Biochemist: A lone phenylalanine marks one end of this site on a DUF6894 domain-containing protein from Microvirga.

The target reads: MVRYYFGIYEGSELVPDEEGSEFDSPEAAVHGAARAAAEIGTSQLVKGDLRDVVIEVRDERRQRVFTVTASMTIERHTPLSLVPHP

The starting minibinder, of 71 residues, reads: SLLDKFSKKELEEILRRMEERILDAVKEALKLRKEGGKPKEAVVTVEPTRNGITFKMEIVVTDYEKEEENN

Folding the sequences together gives this model.
Amino acid sequence: MVRYYFGIYEGSELVPDEEGSEFDSPEAAVHGAARAAAEIGTSQLVKGDLRDVVIEVRDERRQRVFTVTASMTIERHTPLSLVPHP
Amino acid sequence: SLLDKFSKKELEEILRRMEERILDAVKEALKLRKEGGKPKEAVVTVEPTRNGITFKMEIVVTDYEKEEENN
């Protein structure tokens, strides 16, 4: 088990992670960060908040080892341009 | 407002499926790293469309290079 720290940015607002979490591998930590980013991102999406979510993953030495960025958009598909524009 | 076209149940199902697809795709992208492929960046995109509305989430994982340099 290795401890990783997830700093979360919503826009420019940082929520630091002072406790960290333990994972069996770096891949498990990145997967956990991606899960967190997806959960935060979908929660924001329901509210119409499309700010990016950035999670910085740091190891026990506080060195940044991964960054996970979730970007969200909502778009209506209206295929209005099936005819060449005059 | 675009979300007004969906019931709460529909929204929850769409979002759950997005999360599931994202996590599966991230897991697959991380395998490339373990096999000695070395993209410093992995990009995963899911774009489910329901009722003419596309929900897009793009996950970018950036892996910082860790060279064994002893100073």
């Amino acid at each position: 088990m290795v401890r990783y720290y997830f700093g979360i940015y919503e826009g420019s607002e940082l929520v630091p992670d002072e406790e960290g979490s333990e994972f069996d591998s770096p891949e498990a930590a990145v997967h956990g960060a991606a899960r967190a980013a997806a959960e935060i991102g979908t929660s924001q999406l329901v509210k119409g908040d499309l700010r990016d979510v950035v999670i910085e993953v740091r190891d026990e030495r506080r060195q940044r080892v991964f960054t996970v960025t979730a970007s969200m958009t909502i778009e209506r598909h209206t295929p209005l341009s099936l005819v060449p524009h005059p | 407002s675009l979300l007004d076209k969906f019931s709460k149940k529909e929204l929850e199902e769409i979002l759950r499926r997005m999360e599931e697809r994202i996590l599966d795709a991230v897991k697959e992208a991380l395998k490339l790293r373990k096999e000695g492929g070395k993209p410093k960046e992995a990009v995963v995109t899911v774009e489910p469309t329901r009722n003419g509305i596309t929900f897009k989430m793009e996950i970018v994982v950036t892996d910082y290079e860790k060279e064994e340099e002893n100073n």

How do they meet?

Structural biologist: Every structure and binding change here is computed, not measured. The binder's second strand pairs, backbone to backbone, with the target stretch from V65 to H77. Its first helix lies against the target helix spanning E27 to V46, and its N-terminal leucines cover target I74.

Biochemist: Does L23→M + T54→V + V60→I in the binder strengthen or weaken the complex?

Structural biologist: Neither, by prediction, so the start remains the incumbent. Binder M23 touches target H31, A34 and R35, as leucine does. Both strand substitutions preserve backbone pairing, although binder V54 lacks threonine's hydrogen bond to target H77.

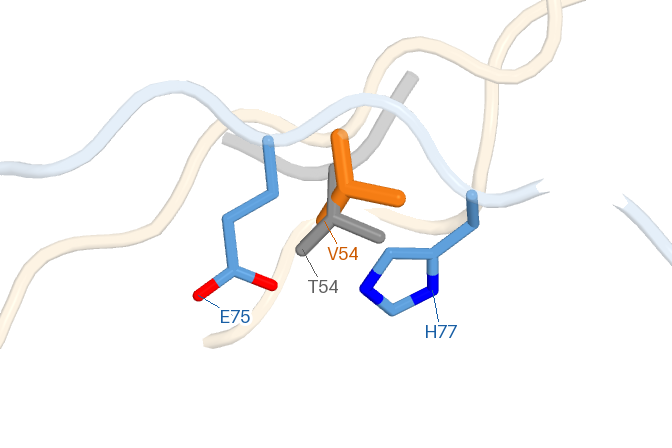
Binder T54→V beside target E75 and H77, with the old side chain gray, the new one orange and target residues blue. These views use one predicted model apiece and draw its polar contacts as dashes; the description keeps to bonds found in a majority of the models.

Biochemist: How does F55→W + M57→T + V60→W affect affinity?

Structural biologist: Predicted affinity falls sharply, and no reliable binding arrangement emerges. In the incumbent, binder F55 rests on target L45, and binder M57 on target A38 and M72. Enlarging one and shortening the other may spoil that fit, but V60→W could also contribute.

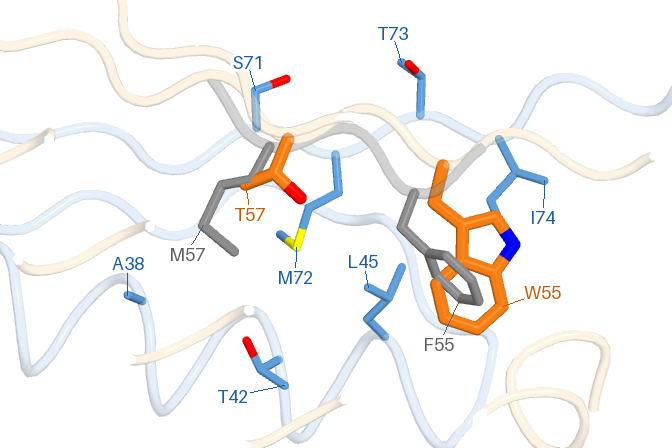
Binder M57→T and F55→W among target A38, L45, M72 and I74.

Biochemist: Would L2→Q + L23→E + M57→P be worth keeping?

Structural biologist: No, modelled binding declines steeply, with no trustworthy placement of the binder. Polar residues replace leucines that cover target I74 and R76, and H31, A34 and R35. Proline also tends to distort strands, so any of these substitutions could be responsible.

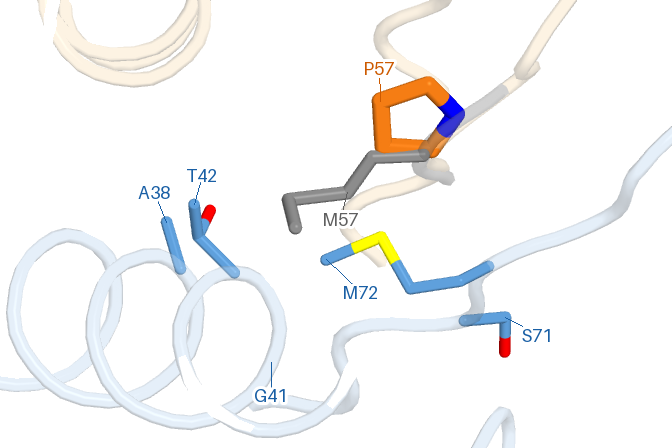
Binder M57→P near target A38, T42 and M72.

Biochemist: Does T62→S compromise recognition of the target?

Structural biologist: No, predicted recognition is essentially unaffected, and the incumbent stays. Serine keeps the backbone hydrogen bond with target T67, suggesting that threonine's methyl group matters little. Binder Y64 loses its own hydrogen bond to that residue without evident cost.

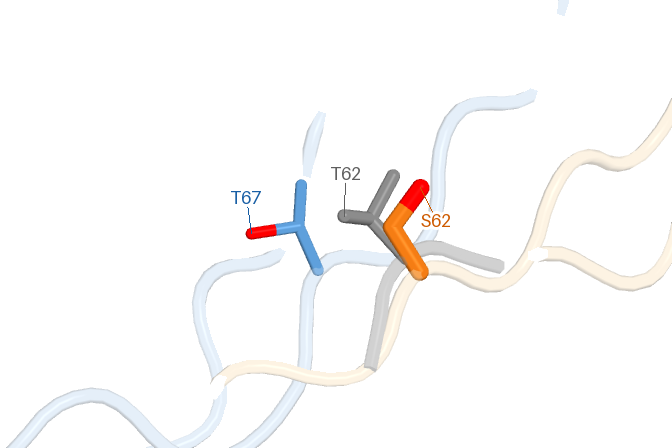
Binder T62→S opposite target T67.

Biochemist: Would you call L3→Y + T54→Q + I59→W a stronger or weaker binder?

Structural biologist: Much weaker, by prediction, with no dependable complex to inspect. In the incumbent, binder L3 meets target V46 and I74, and binder I59 meets target A70. Large aromatics may crowd those spots, though their effects can't be separated from the glutamine's.

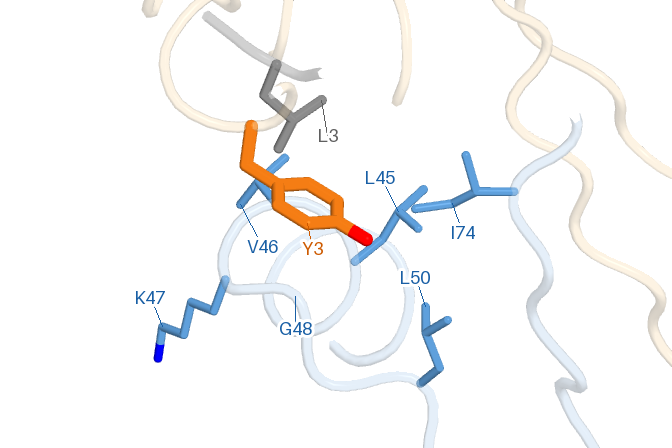
Binder L3→Y near target L45, V46 and I74.

Biochemist: Is the complex strengthened or weakened by T49→V + E58→Q?

Structural biologist: Strengthened, in the model, and this candidate becomes the incumbent. Binder V49 leans on target H77, where threonine has no lasting contact, although binder T54 loses its hydrogen bond there. Binder Q58 keeps the backbone pairing with target S71 while shedding a charge, and binder E19 gains packing against target T42. Either substitution might supply the benefit.

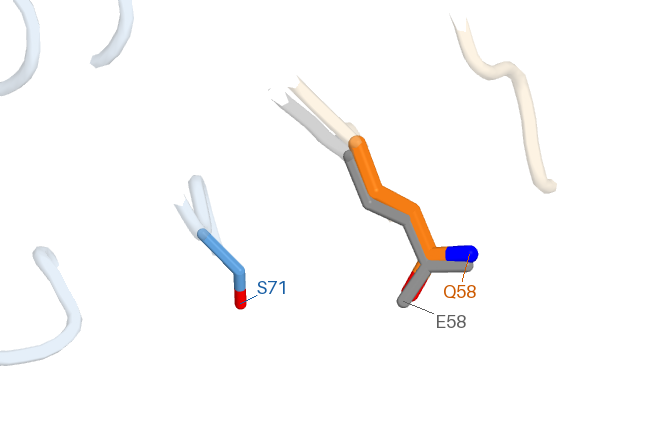
Binder E58→Q opposite target S71.

Biochemist: Evaluate the effect of L23→F + E67→D + E69→K on affinity.

Structural biologist: Computed affinity drops a long way. Binder F23 touches target H31 and R35 but loses leucine's contact with A34, while binder E19 disengages from target E39 and T42. The ring may fit poorly between the helices. Neither tail position makes steady contact, though their influence can't be excluded.

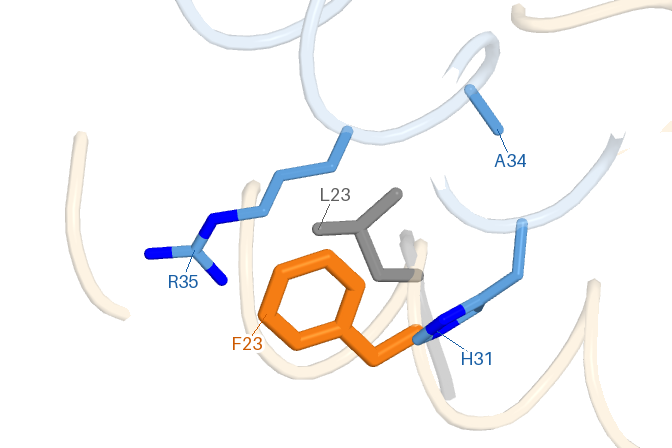
Binder L23→F against target H31, A34 and R35.

Biochemist: If T54→F + E69→V were adopted, would you keep it?

Structural biologist: No, binding is expected to decline greatly. Binder F54 keeps the backbone bond with target E75 and adds packing on H77, while binder V69 makes no steady contact. However, binder E19 loses its hydrogen bond and packing with target T42. That may matter, but I can't assign it to either substitution.

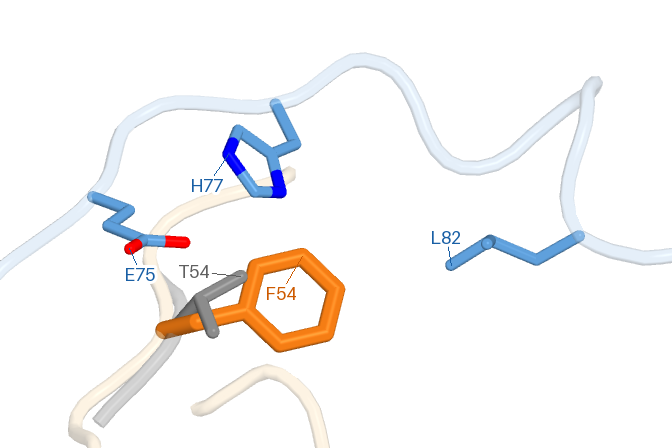
Binder T54→F beside target E75, H77 and L82.

Biochemist: Is recognition compromised by L3→E + K5→A + T54→A?

Structural biologist: Yes, severely, the model predicts. Binder L3 touches target L45, V46 and I74, whereas glutamate reaches only V46, and binder L2 slips off target I74, E75 and R76. Binder A54 keeps its backbone pairing. The lost hydrophobic cover plausibly outweighs any relief from removing binder K5's positive charge near target R76.

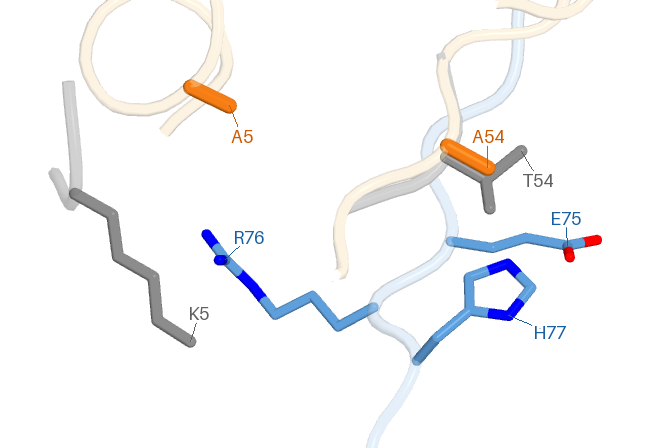
Binder T54→A and K5→A near target E75, R76 and H77.

Biochemist: Does T54→L alone make a stronger or weaker binder?

Structural biologist: Stronger, as computed, and it joins the incumbent. Leucine retains the backbone bond with target E75 and adds side-chain packing against E75 and H77. It probably reaches nonpolar surfaces that even these polar residues offer.

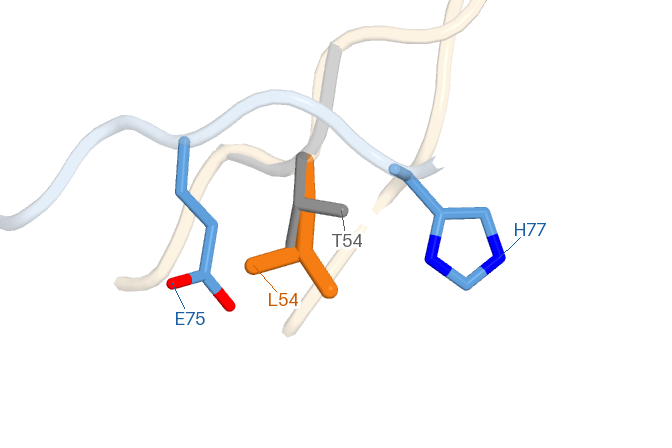
Binder T54→L beside target E75 and H77.

Biochemist: Does Y64→D strengthen or weaken the complex?

Structural biologist: It weakens the predicted complex. Aspartate gains a salt bridge with target R64 and a hydrogen bond to the backbone of target T67, but gives up tyrosine's packing on T67. Binder L30 also leaves target E27. Perhaps the polar gains don't repay the lost packing in this candidate.

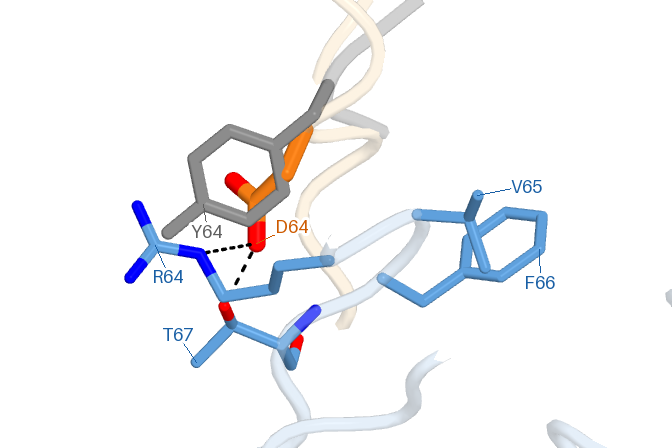
Binder Y64→D among target R64, V65, F66 and T67.

Biochemist: What does M57→L + V60→T do to affinity?

Structural biologist: Modelled affinity plunges, leaving no convincing bound arrangement. Branched leucine may fit against target A38 and M72 less readily than flexible methionine. Still, binder V60, which pairs with target T69, changes too, so the cause isn't isolated.

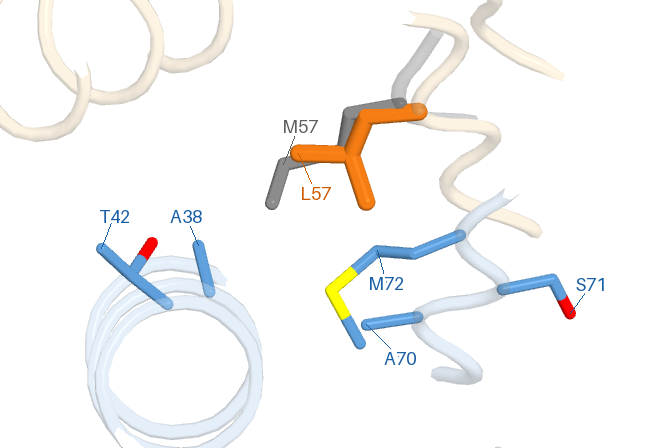
Binder M57→L near target A38, A70 and M72.

Biochemist: Would E19→R alone be worth keeping?

Structural biologist: No, predicted binding declines. Like glutamate, arginine on the binder's first helix lies against target A38, E39 and T42 and hydrogen-bonds to T42. It even removes a like-charge pairing with target E39, so the contacts don't explain the decline.

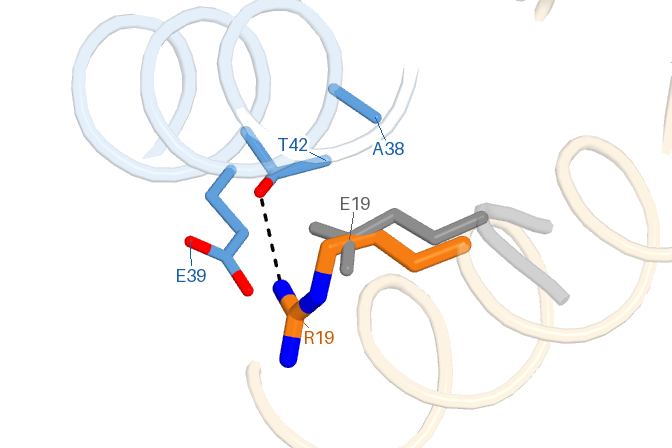
Binder E19→R against target A38, E39 and T42.

Biochemist: Does E19→R + A25→K + Y64→D compromise recognition?

Structural biologist: No, predicted recognition improves, and all three enter the incumbent. Binder R19 and D64 make the same contacts as in their unfavorable single substitutions, and binder K25, like alanine, has no steady partner. Altered charge balance or helix behavior might help, but the contacts don't account for the reversal.

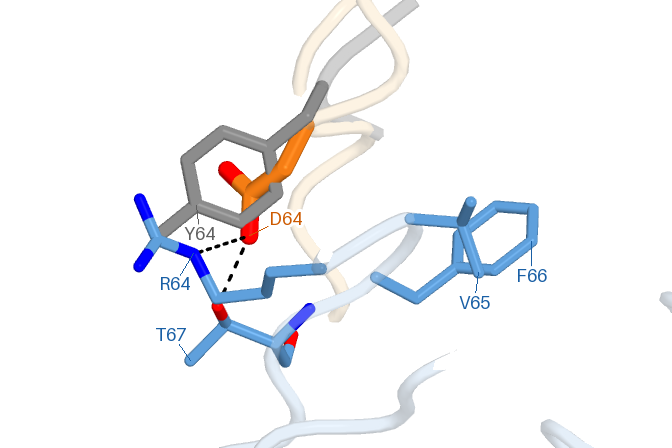
Binder Y64→D beside target R64, V65, F66 and T67.

Biochemist: With R19→A + V60→A, is the binder stronger or weaker?

Structural biologist: Far weaker, by prediction. Binder A19 only grazes target A38 and T42, losing arginine's hydrogen bond and its contact with target E39. Binder A60 keeps its backbone pairing, but alanine favors strands less than valine does, so both may contribute.

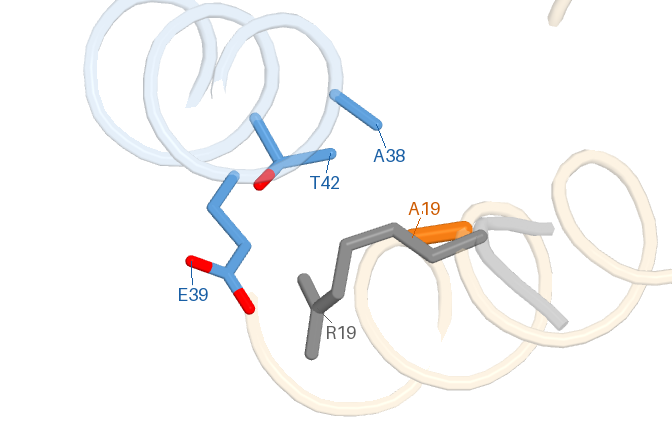
Binder R19→A facing target A38, E39 and T42.

Biochemist: Does L23→F + D64→L strengthen or weaken the complex?

Structural biologist: It weakens the computed complex. Binder F23 retains target R35 but loses H31 and A34. Binder L64 merely brushes target V30, V65 and F66, without aspartate's salt bridge or hydrogen bonds. Either loss could explain it.

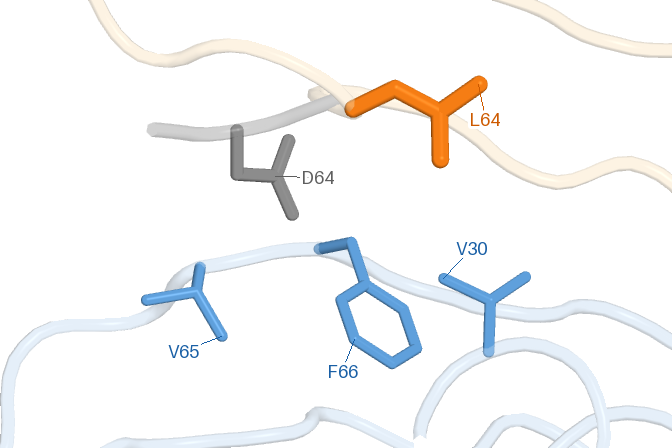
Binder D64→L near target V30, V65 and F66, with the old binder laid onto the new pose.

Biochemist: Which design comes out best overall?

Structural biologist: The one carrying E19→R + A25→K + T49→V + T54→L + E58→Q + Y64→D. It is predicted to bind far better than the start, with a confidently modelled interface.

It reads: SLLDKFSKKELEEILRRMRERILDKVKEALKLRKEGGKPKEAVVTVEPVRNGILFKMQIVVTDDEKEEENN

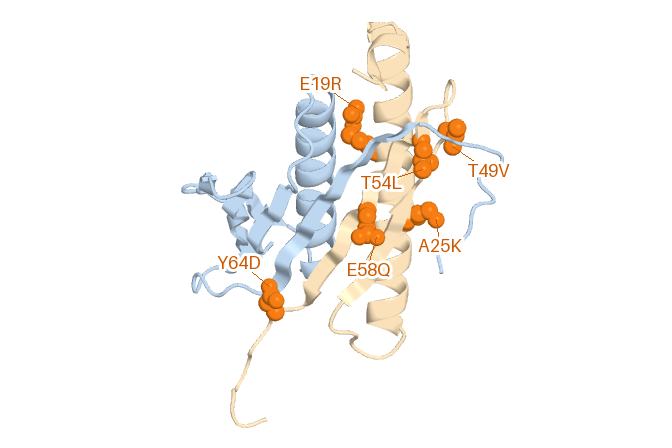
The final complex, with the target pale blue, the binder pale orange and side chains that differ from the start as orange spheres.

Biochemist: So what does this target want from a binder?

Structural biologist: The predictions favor a strand paired through binder positions 54, 56, 58, 60 and 62, with hydrophobic F55, M57, I59 and V61 between them, and leucines at 2, 3 and 23. They favor leucine at 54, and valine at 49 together with glutamine at 58. Binder position 19 appears to need a long side chain that hydrogen-bonds to target T42. Arginine there and aspartate at 64 are favored together with binder K25, but not singly.

Candidates that replace binder M57, put phenylalanine at 23, or add charge or aromatic bulk to the hydrophobic contacts all fare worse in the model. Those changes always come with others, so the advice to avoid them is an inference.